# Replacements in an antibody Fv against methylated-DNA--protein-cysteine methyltransferase

The target is methylated-DNA--protein-cysteine methyltransferase: MAKELGYTMMDSPIGPLLLASTEEGLCYIQFANEQDGLAPLVRWCKKTFVGITPTRNDAINEPAKIQLEEYFAGKRKTFDVPTVLYGTPFQKSVWNELSNIPYGETRSYKDIALAIGAAKAVRAIGGANNRNPIPVIIPCHRVIGSNGALVGYGGGLSIKEYLLSLEEGPLFAHASS

The starting Fv, with each chain numbered sequentially: VH: QVQLQESGPGLVAPSQSLSITCTVSGFSLTSSIDNWVRQPPGKGLEWLGMIFRYGTTHYNSALKSRLSISKDNSKSQVFLKMNSLHTDDTARYYCAREGKGPKQYWGQGTTLTVSS VL: DIVLTQSPASLSASVGETVTITCRASGNVFSLLAWYQQKQGKSPQLLVYSASNLADGVPSRFSGSGSGTQYSLKINSLQPEDFGSYYCQHYTYGHSTFGGGTKLEIK

Structure prediction before any mutation:
């Protein structure tokens, strides 16, 4: 039987988010409302799966939605929802290394290239970073230029800077537990 | 010790432009969010805009066409520029900074009077 | 832009009383809401951030609560130094606005 992919919508301080999961875990987040997000989701499904059409399923995405709400409220620093990455071996190596960047810290694209043993592939790192299928949870926003400049982000630089500021500013800081 | 100090012209004629400088000591601008807030005499606080850590700016939508916020990291300075001044722009102008961690810093404010 | 409506606009209370100030947002601010105290002739000072977290050095008689579009600041056992003006502020969507303020007078 083909895998089923369920999506849901949630509101956030950075606008509406579309989340999509299979029973194996969360695999897709997009910065979009439902009207604008469905066509890209369908295209992504056609590239990623054989014979899967996404359907609305709020329940399968509820754990991820709750943790994202806690993150945006400044009450969560790490995520523990199951995720599944679909992509090339190179892309997965980049995305897995992004997940090692702690909350409130940043790394350069060169740092990521060195960490995965691909020191000459800095531009390809940027491409993989921009194609992160699970932004926010896999923290592609935490990668910046070697000079500290913000460079490229799939959701736009305003969202990238918002997420970085959320993790470091006192108005966005949350109490330790 | 972090300190913020606003400096500006004090008195400006209508239709002219304002430039206020916030000078920050003891703290790097690349790790902070800086806000501009004003308060007309006897009235409440009005948010003017902000410059994010990496340089992205956002403005009060009612004032956006007249405002510009920038910073100079080498001088530890944040700038507010406002064009086409009105007498209604008479207020105390504050800069405020959010640094790393749960700390927020405010300057003492500087008064701008707009009159002929 | 999100509009914050504070109530009451002013109130008088005696030392030892408990007061509550409310802040209503025209849209969801996701608990990204701060409270400030401003004494006459002074700069504002942060009391509460993220709806319910006390800023450093703020007495425990202050508390913030709320979610979504409705928030409150509660001051238990008022002290003489608590009189002044109080403002809420949201900081969602990369934007900010202040509420209209609440003037608290001690009888």
């Amino acid at each position: 039987m083909a895998k089923e992919l369920g999506y849901t919508m949630m509101d956030s301080p950075i606008g509406p988010l579309l989340l999509a999961s299979t029973e194996e875990g969360l695999c897709y987040i997009q910065f979009a409302n439902e009207q604008d997000g469905l066509a890209p989701l369908v295209r992504w499904c056609k590239k990623t799966f054989v014979g899967i059409t996404p359907t609305r399923n709020d329940a399968i995405n509820e754990p991820a939605k709750i943790q994202l709400e806690e993150y945006f409220a400044g009450k969560r620093k790490t995520f523990d929802v199951p995720t599944v990455l679909y992509g090339t071996p190179f892309q997965k190596s980049v995305w897995n290394e992004l997940s090692n960047i702690p909350y409130g810290e940043t790394r350069s694209y060169k740092d990521i290239a060195l960490a995965i043993g691909a020191a000459k592939a800095v531009r390809a790192i940027g491409g993989a970073n921009n194609r992160n299928p699970i932004p926010v949870i896999i923290p592609c926003h935490r990668v910046i230029g070697s000079n500290g400049a913000l460079v490229g982000y799939g959701g736009g630089l305003s969202i990238k800077e918002y997420l970085l500021s959320l993790e470091e500013g006192p108005l966005f800081a949350h109490a330790s537990s | 010790q972090v300190q913020l100090q606003e400096s500006g012209p004090g008195l400006v004629a209508p239709s002219q432009s304002l430039s206020i400088t916030c000078t920050v000591s003891g703290f790097s601008l690349t790790s902070s969010i800086d806000n501009w807030v004003r308060q007309p005499p006897g009235k409440g606080l009005e948010w003017l805009g902000m410059i994010f850590r990496y340089g992205t700016t956002h403005y009060n939508s009612a004032l956006k066409s007249r405002l510009s916020i920038s910073k100079d990291n080498s001088k530890s300075q944040v700038f507010l520029k406002m064009n086409s001044l009105h007498t209604d722009d008479t207020a105390r102008y504050y800069c405020a900074r959010e640094g790393k961690g749960p700390k927020q810093y405010w300057g003492q404010g500087t008064t701008l009077t707009v009159s002929s | 832009d999100i509009v914050l409506t504070q109530s009451p606009a002013s109130l008088s209370a005696s030392v030892g009383e408990t007061v509550t100030i409310t802040c209503r947002a025209s849209g969801n601010v996701f608990s990204l809401l701060a409270w400030y105290q401003q004494k006459q002739g002074k700069s504002p000072q942060l009391l509460v951030y993220s709806a319910s977290n006390l800023a450093d050095g703020v007495p425990s008689r202050f508390s913030g609560s709320g979610s979504g579009t409705q928030y409150s600041l509660k001051i238990n056992s008022l002290q003489p130094e608590d009189f002044g003006s109080y403002y809420c502020q949201h900081y969602t969507y990369g934007h900010s606005t202040f509420g209209g303020g609440t003037k608290l007078e001690i009888k």

All structures and outcomes here are computed predictions, and none has been measured in an experiment.

## Trial 1: heavy-chain T56→H and G99→V

Would heavy-chain T56→H and G99→V help or hurt the interaction with the target? They are predicted to hurt, compared with the starting design, our first reference.

A small hydroxyl side chain in CDR-H2 becomes an imidazole ring, and a flexible CDR-H3 glycine becomes a branched valine. Neither design can be placed reliably on the target, so contacts cannot explain the decline. Both replacements are dropped.

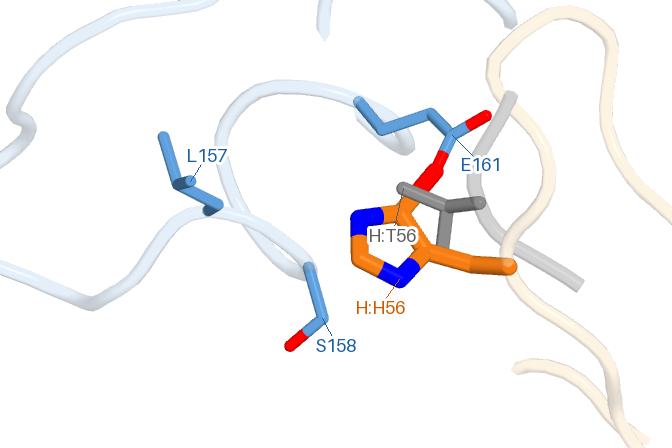
Heavy-chain T56→H is shown with target L157, S158 and E161, with the old side chain gray, the new one orange and target residues blue. In every panel, a dashed line is a polar contact in that particular model; the discussion ignores those that don't recur across predictions.

## Trial 2: heavy-chain F52→G and light-chain Y93→N

How does the variant with heavy-chain F52→G and light-chain Y93→N fare compared with the reference? It is predicted to fare worse.

CDR-H2 and CDR-L3 each lose an aromatic ring. That may remove surface useful for packing, but without a dependable binding position this is only a guess. The reference stays.

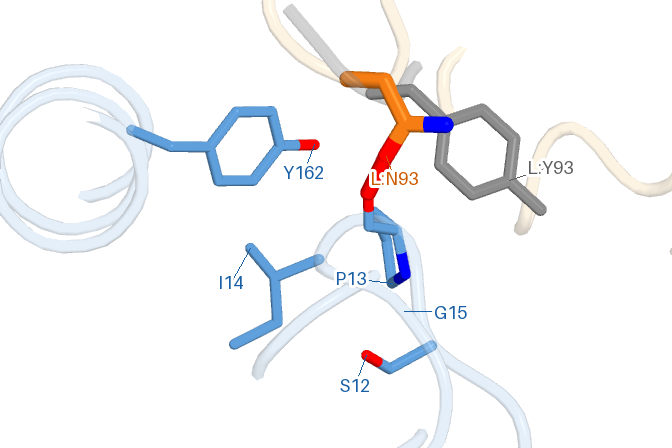
Light-chain Y93→N is shown with target S12, P13, I14, G15 and Y162.

## Trial 3: heavy-chain T56→I and light-chain F30→N

Does the version with heavy-chain T56→I and light-chain F30→N bind better than the reference? No, predicted binding declines.

CDR-H2 trades a hydroxyl for hydrocarbon, while CDR-L1 trades a hydrophobic ring for a polar amide. How the Fv meets the target remains uncertain, leaving the result unexplained. Neither replacement is kept.

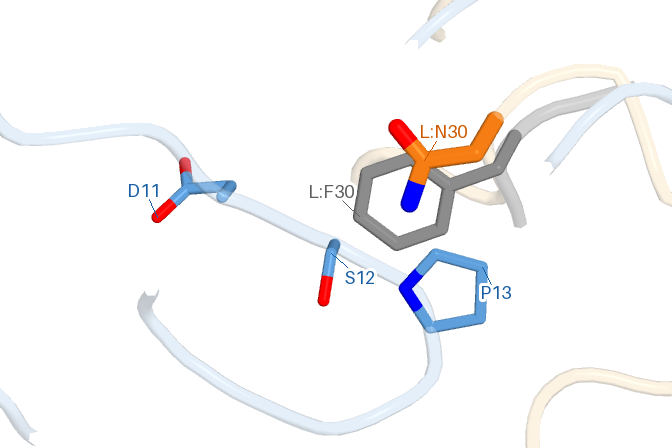
Light-chain F30→N is shown with target D11, S12 and P13.

## Trial 4: heavy-chain R53→N, light-chain F30→I and G94→V

What is the net effect of heavy-chain R53→N with light-chain F30→I and G94→V? A net loss in predicted binding.

These remove a positive charge from CDR-H2, a ring from CDR-L1 and some backbone freedom from CDR-L3. Any of them could matter, and there is no trustworthy complex to tell them apart. The starting design remains the reference.

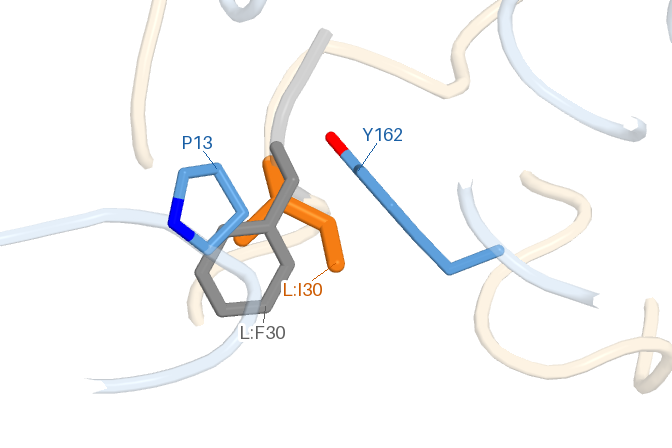
Light-chain F30→I is shown with target P13 and Y162, with the old binder laid onto the new pose.

## Trial 5: heavy-chain Y54→R and E98→N

Do heavy-chain Y54→R and E98→N give a stronger binder, a weaker binder or no change? A much stronger binder is predicted.

The Fv now takes a well-defined position. In CDR-H2, heavy-chain R54 lies against target L150, E161 and L164, hydrogen bonds through its backbone to target E161, and forms a salt bridge with target E168. Arginine plausibly suits this patch because its long stem can cover leucines while its charged tip reaches a glutamate.

In CDR-H3, heavy-chain N98 rests against target F172, where a neutral amide may be easier to bury than the former carboxylate. The replacements arrive together, so neither earns the credit alone. Both enter the reference.

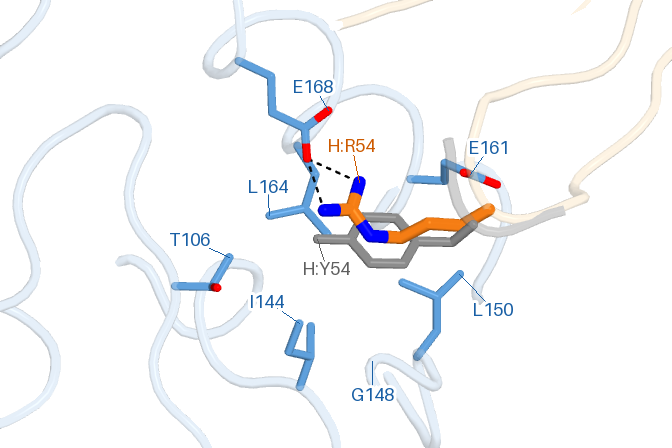
Heavy-chain Y54→R is shown with target residues including L150, E161, L164 and E168.

## Trial 6: heavy-chain F52→K and light-chain F30→S

Would heavy-chain F52→K and light-chain F30→S help or hurt? They hurt the modelled interaction.

Heavy-chain F52 covers E161, Y162 and S165 on a target helix, whereas lysine only grazes target E161, A173 and A175. Light-chain F30 sits against target D11, S12 and P13, whereas serine meets target Y162 and bonds to it through the backbone. The Fv binds in a different arrangement, suggesting that one or both rings help seat it. Both phenylalanines stay.

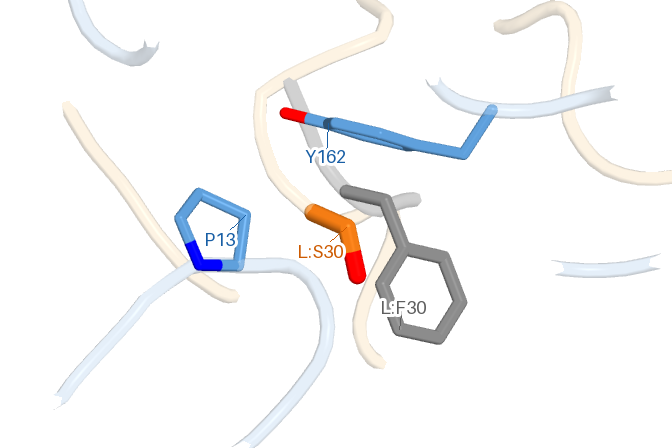
Light-chain F30→S is shown with target P13 and Y162, with the old binder superimposed on the new pose.

## Trial 7: light-chain T92→K and Y93→F

How does the light-chain T92→K and Y93→F variant fare against the reference? It is predicted to fare far better.

In CDR-L3, light-chain T92 only brushes target P13, while lysine settles against it. Light-chain Y93 contacts target P13, I14 and I159, with a backbone-to-backbone hydrogen bond to that proline. Phenylalanine instead nestles among target I14, S158, I159 and Y162. Elsewhere, the backbone of heavy-chain R53 gains a hydrogen bond to target E161.

Losing the hydroxyl may let the ring fit this largely hydrophobic patch, and lysine's methylene groups may cover the proline better. Their separate contributions are unknown, and both replacements are carried forward.

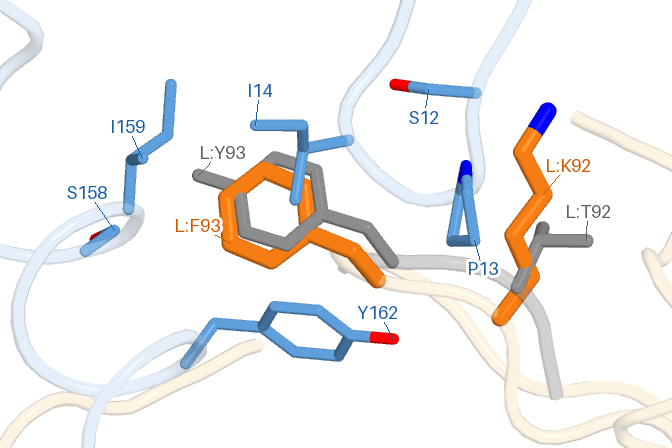
Light-chain T92→K and Y93→F are shown with target S12, P13, I14, S158, I159 and Y162.

## Trial 8: heavy-chain R53→H and light-chain F30→R

Is binding improved by heavy-chain R53→H and light-chain F30→R? No, computed binding declines.

Heavy-chain R53 has a salt bridge to target E168 as well as its backbone bond to target E161. Histidine, shorter and mostly neutral, holds no lasting contact. At light-chain position 30, arginine retains target P13 but exchanges target D11 and S12 for Y162, and the Fv sits differently. Losing the charge pair, the ring or both could be responsible. The reference is unchanged.

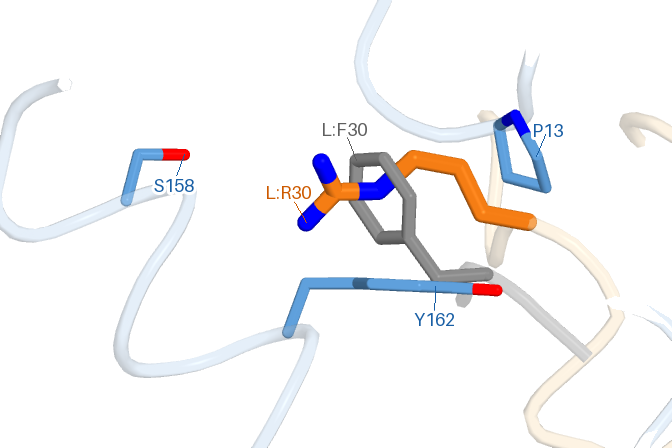
Light-chain F30→R is shown with target P13, S158 and Y162, with the old binder overlaid on the new pose.

## Trial 9: light-chain S96→W

What is the net effect of light-chain S96→W? A net gain in predicted binding.

This CDR-L3 serine makes no consistent contact, but tryptophan reaches target L171. Heavy-chain N98 also gains contact with target P170 and a hydrogen bond to its backbone. The large indole probably fills space beside the leucine and may steady that target loop against CDR-H3. The replacement joins the reference.

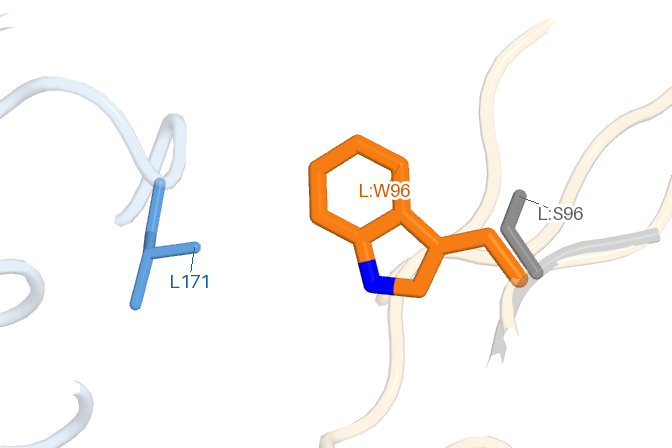
Light-chain S96→W is shown with target L171.

## Trial 10: heavy-chain G55→Y, G101→F and P102→Y

Where do heavy-chain G55→Y, G101→F and P102→Y belong: stronger binder, weaker binder or no change? A much weaker binder is predicted.

Heavy-chain G55 in CDR-H2 skims target E161, and heavy-chain G101 in CDR-H3 skims target G169, P170 and F172. Neither new ring finds a stable contact. Tyrosine at heavy-chain position 102 keeps the proline's contact with target F172 but loses target S176.

The Fv shifts. Heavy-chain R53 loses its bond to target E161, and heavy-chain R54 loses target L164 and the salt bridge to target E168. These loops may lack room for the rings, or may need the backbone shapes that glycine and proline allow. All three replacements are discarded.

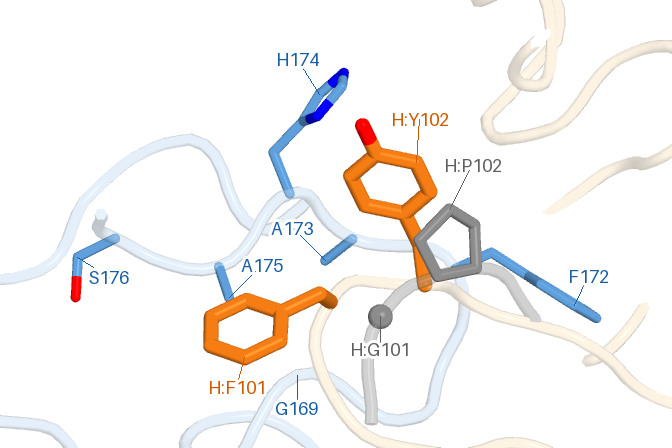
Heavy-chain G101→F and P102→Y are shown with target G169 and F172 through S176.

## Trial 11: light-chain Y91→L

Would light-chain Y91→L help or hurt? It is expected to hurt.

This CDR-L3 tyrosine spans target L171 and F172, while the smaller leucine reaches only F172. Heavy-chain N98 also loses its packing and hydrogen bond with target P170. In this reference, the broad ring seems to help hold the target loop in place. Tyrosine stays.

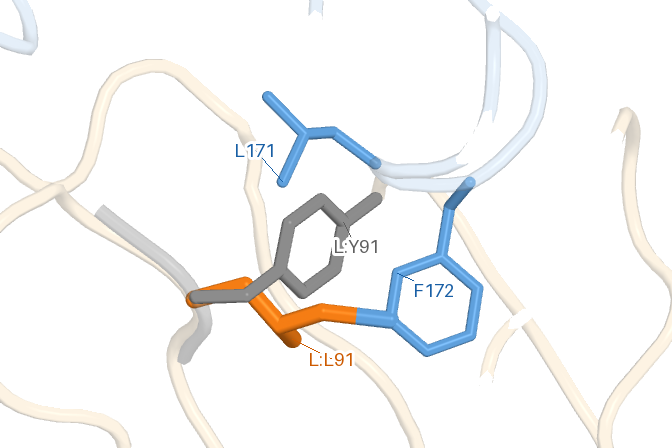
Light-chain Y91→L is shown with target L171 and F172.

## Trial 12: heavy-chain R53→Q and light-chain Y91→L

How does heavy-chain R53→Q with light-chain Y91→L compare with the reference? It fares worse in the prediction.

Glutamine preserves the backbone bond to target E161 but, being neutral, cannot form the salt bridge to target E168. Leucine again misses target L171, although heavy-chain F52 gains contact with target Y162. Since the leucine replacement is unfavorable alone, the cost of losing arginine is unclear. Neither is adopted.

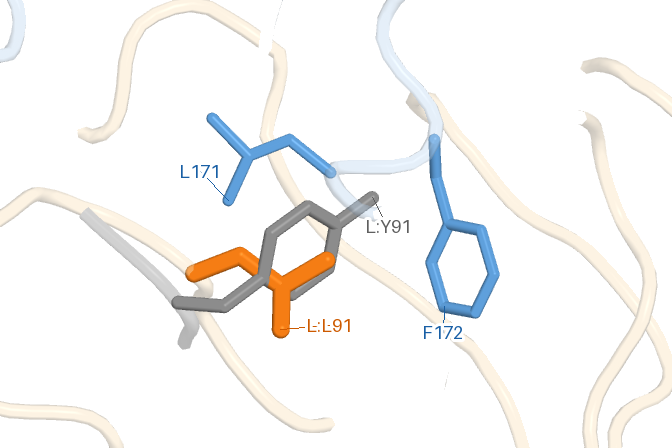
Target L171 and F172 are drawn with light-chain Y91→L.

## Trial 13: heavy-chain N98→V

Does heavy-chain N98→V improve on the reference? No, modelled binding declines.

Valine still touches target F172, but loses asparagine's contact with target P170 and the hydrogen bond to its backbone. Heavy-chain I33 also parts from target P170, and light-chain S50 loses its bond to the backbone of target F172. The amide probably helps position this loop through a bond that valine's side chain cannot make. Asparagine is retained.

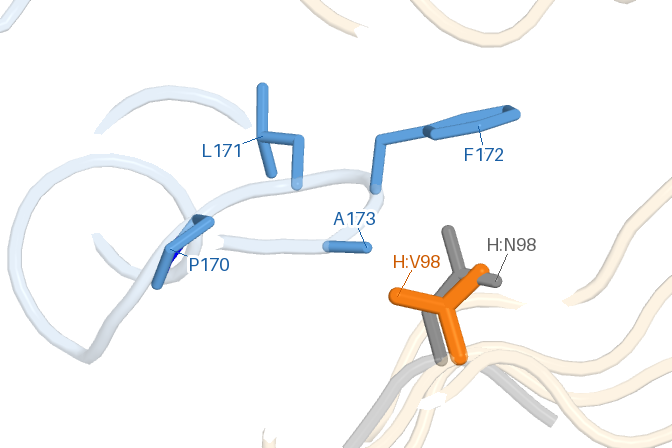
Heavy-chain N98→V is shown with target P170, L171, F172 and A173.

## Trial 14: light-chain K92→G

What net effect does light-chain K92→G have? A large loss in predicted binding.

Lysine's packing against target P13 disappears, and glycine only glances off target Y162. As the Fv shifts, heavy-chain I33 leaves target P170 and L171 for F172, and heavy-chain R53 loses its backbone bond to target E161. The missing side chain, a more flexible CDR-L3 or both may unsettle the wider interface. The reference keeps lysine.

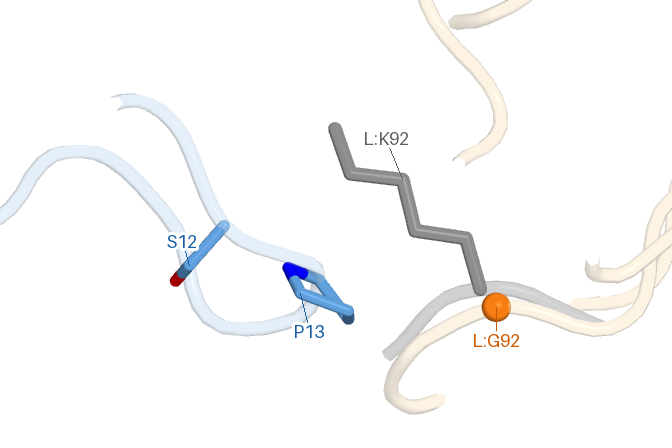
Light-chain K92→G is shown with target S12 and P13.

## Trial 15: heavy-chain G99→E and Q104→N, light-chain Y91→L

Do heavy-chain G99→E and Q104→N with light-chain Y91→L give a stronger binder, a weaker binder or no change? A stronger binder is predicted.

In CDR-H3, heavy-chain E99 lightly touches target G169 and P170, as glycine does, and also brushes target F172. Heavy-chain N104 keeps glutamine's contact with target F172. Light-chain L91 this time keeps target L171, gives up F172, and hydrogen bonds through its backbone to target Y162. That target tyrosine also gains a backbone bond from light-chain F93 and packing from heavy-chain F52, while heavy-chain K100 meets target G169.

Leucine is unfavorable alone, so the CDR-H3 replacements may either let it sit differently or outweigh its cost. Their own contacts change too little to explain the gain. All three are kept.

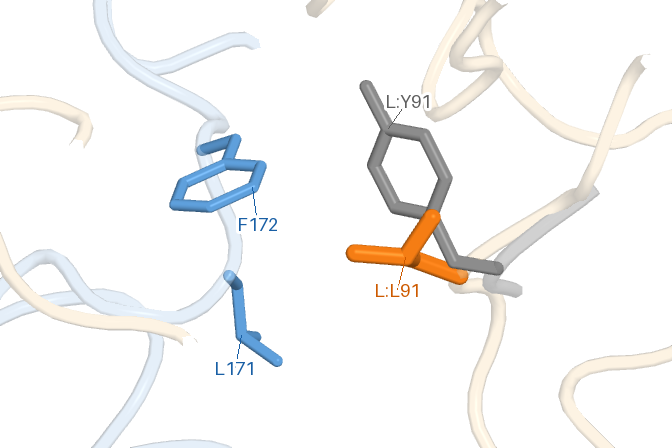
Light-chain Y91→L appears with target L171 and F172.

## The resulting design

The trial 15 variant is the best overall, with a confidently modelled interface and far better predicted binding than the start. It carries heavy-chain Y54→R, E98→N, G99→E and Q104→N, and light-chain Y91→L, T92→K, Y93→F and S96→W.

Its sequence: VH: QVQLQESGPGLVAPSQSLSITCTVSGFSLTSSIDNWVRQPPGKGLEWLGMIFRRGTTHYNSALKSRLSISKDNSKSQVFLKMNSLHTDDTARYYCARNEKGPKNYWGQGTTLTVSS VL: DIVLTQSPASLSASVGETVTITCRASGNVFSLLAWYQQKQGKSPQLLVYSASNLADGVPSRFSGSGSGTQYSLKINSLQPEDFGSYYCQHLKFGHWTFGGGTKLEIK

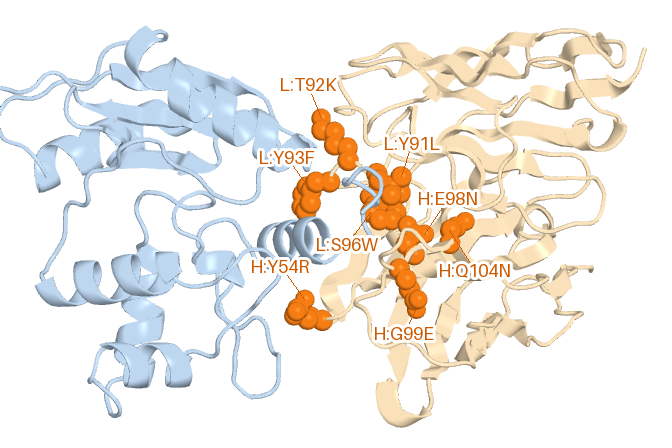
The whole final complex is shown with the target pale blue, the binder pale orange and the side chains that differ from the start as orange spheres.

## What this target wants from a binder

At the target helix bearing E161 and E168, the predictions favor long, positive side chains at heavy-chain positions 53 and 54, beside an aromatic ring at 52. Heavy-chain T56 and S31 add hydrogen bonds to those glutamates.

Around target P13 and the neighboring I159 and Y162, they favor phenylalanine at light-chain positions 30 and 93, and a side chain long enough to cover the proline at 92. Most preferences in these two regions come from combined replacements, so individual roles are inferred.

Along target P170 to F172, single replacements support a large aromatic at light-chain position 96 and a hydrogen-bonding amide at heavy-chain position 98. Heavy-chain I33, P102 and N104 and light-chain L46 and Y49 supply further packing.

The predictions disfavor loading heavy-chain positions 55, 101 and 102 with aromatics all at once, glycine at light-chain position 92, and valine at heavy-chain position 98. Leucine at light-chain position 91 appears in a favored design only alongside heavy-chain E99 and N104, so it should be judged together with them.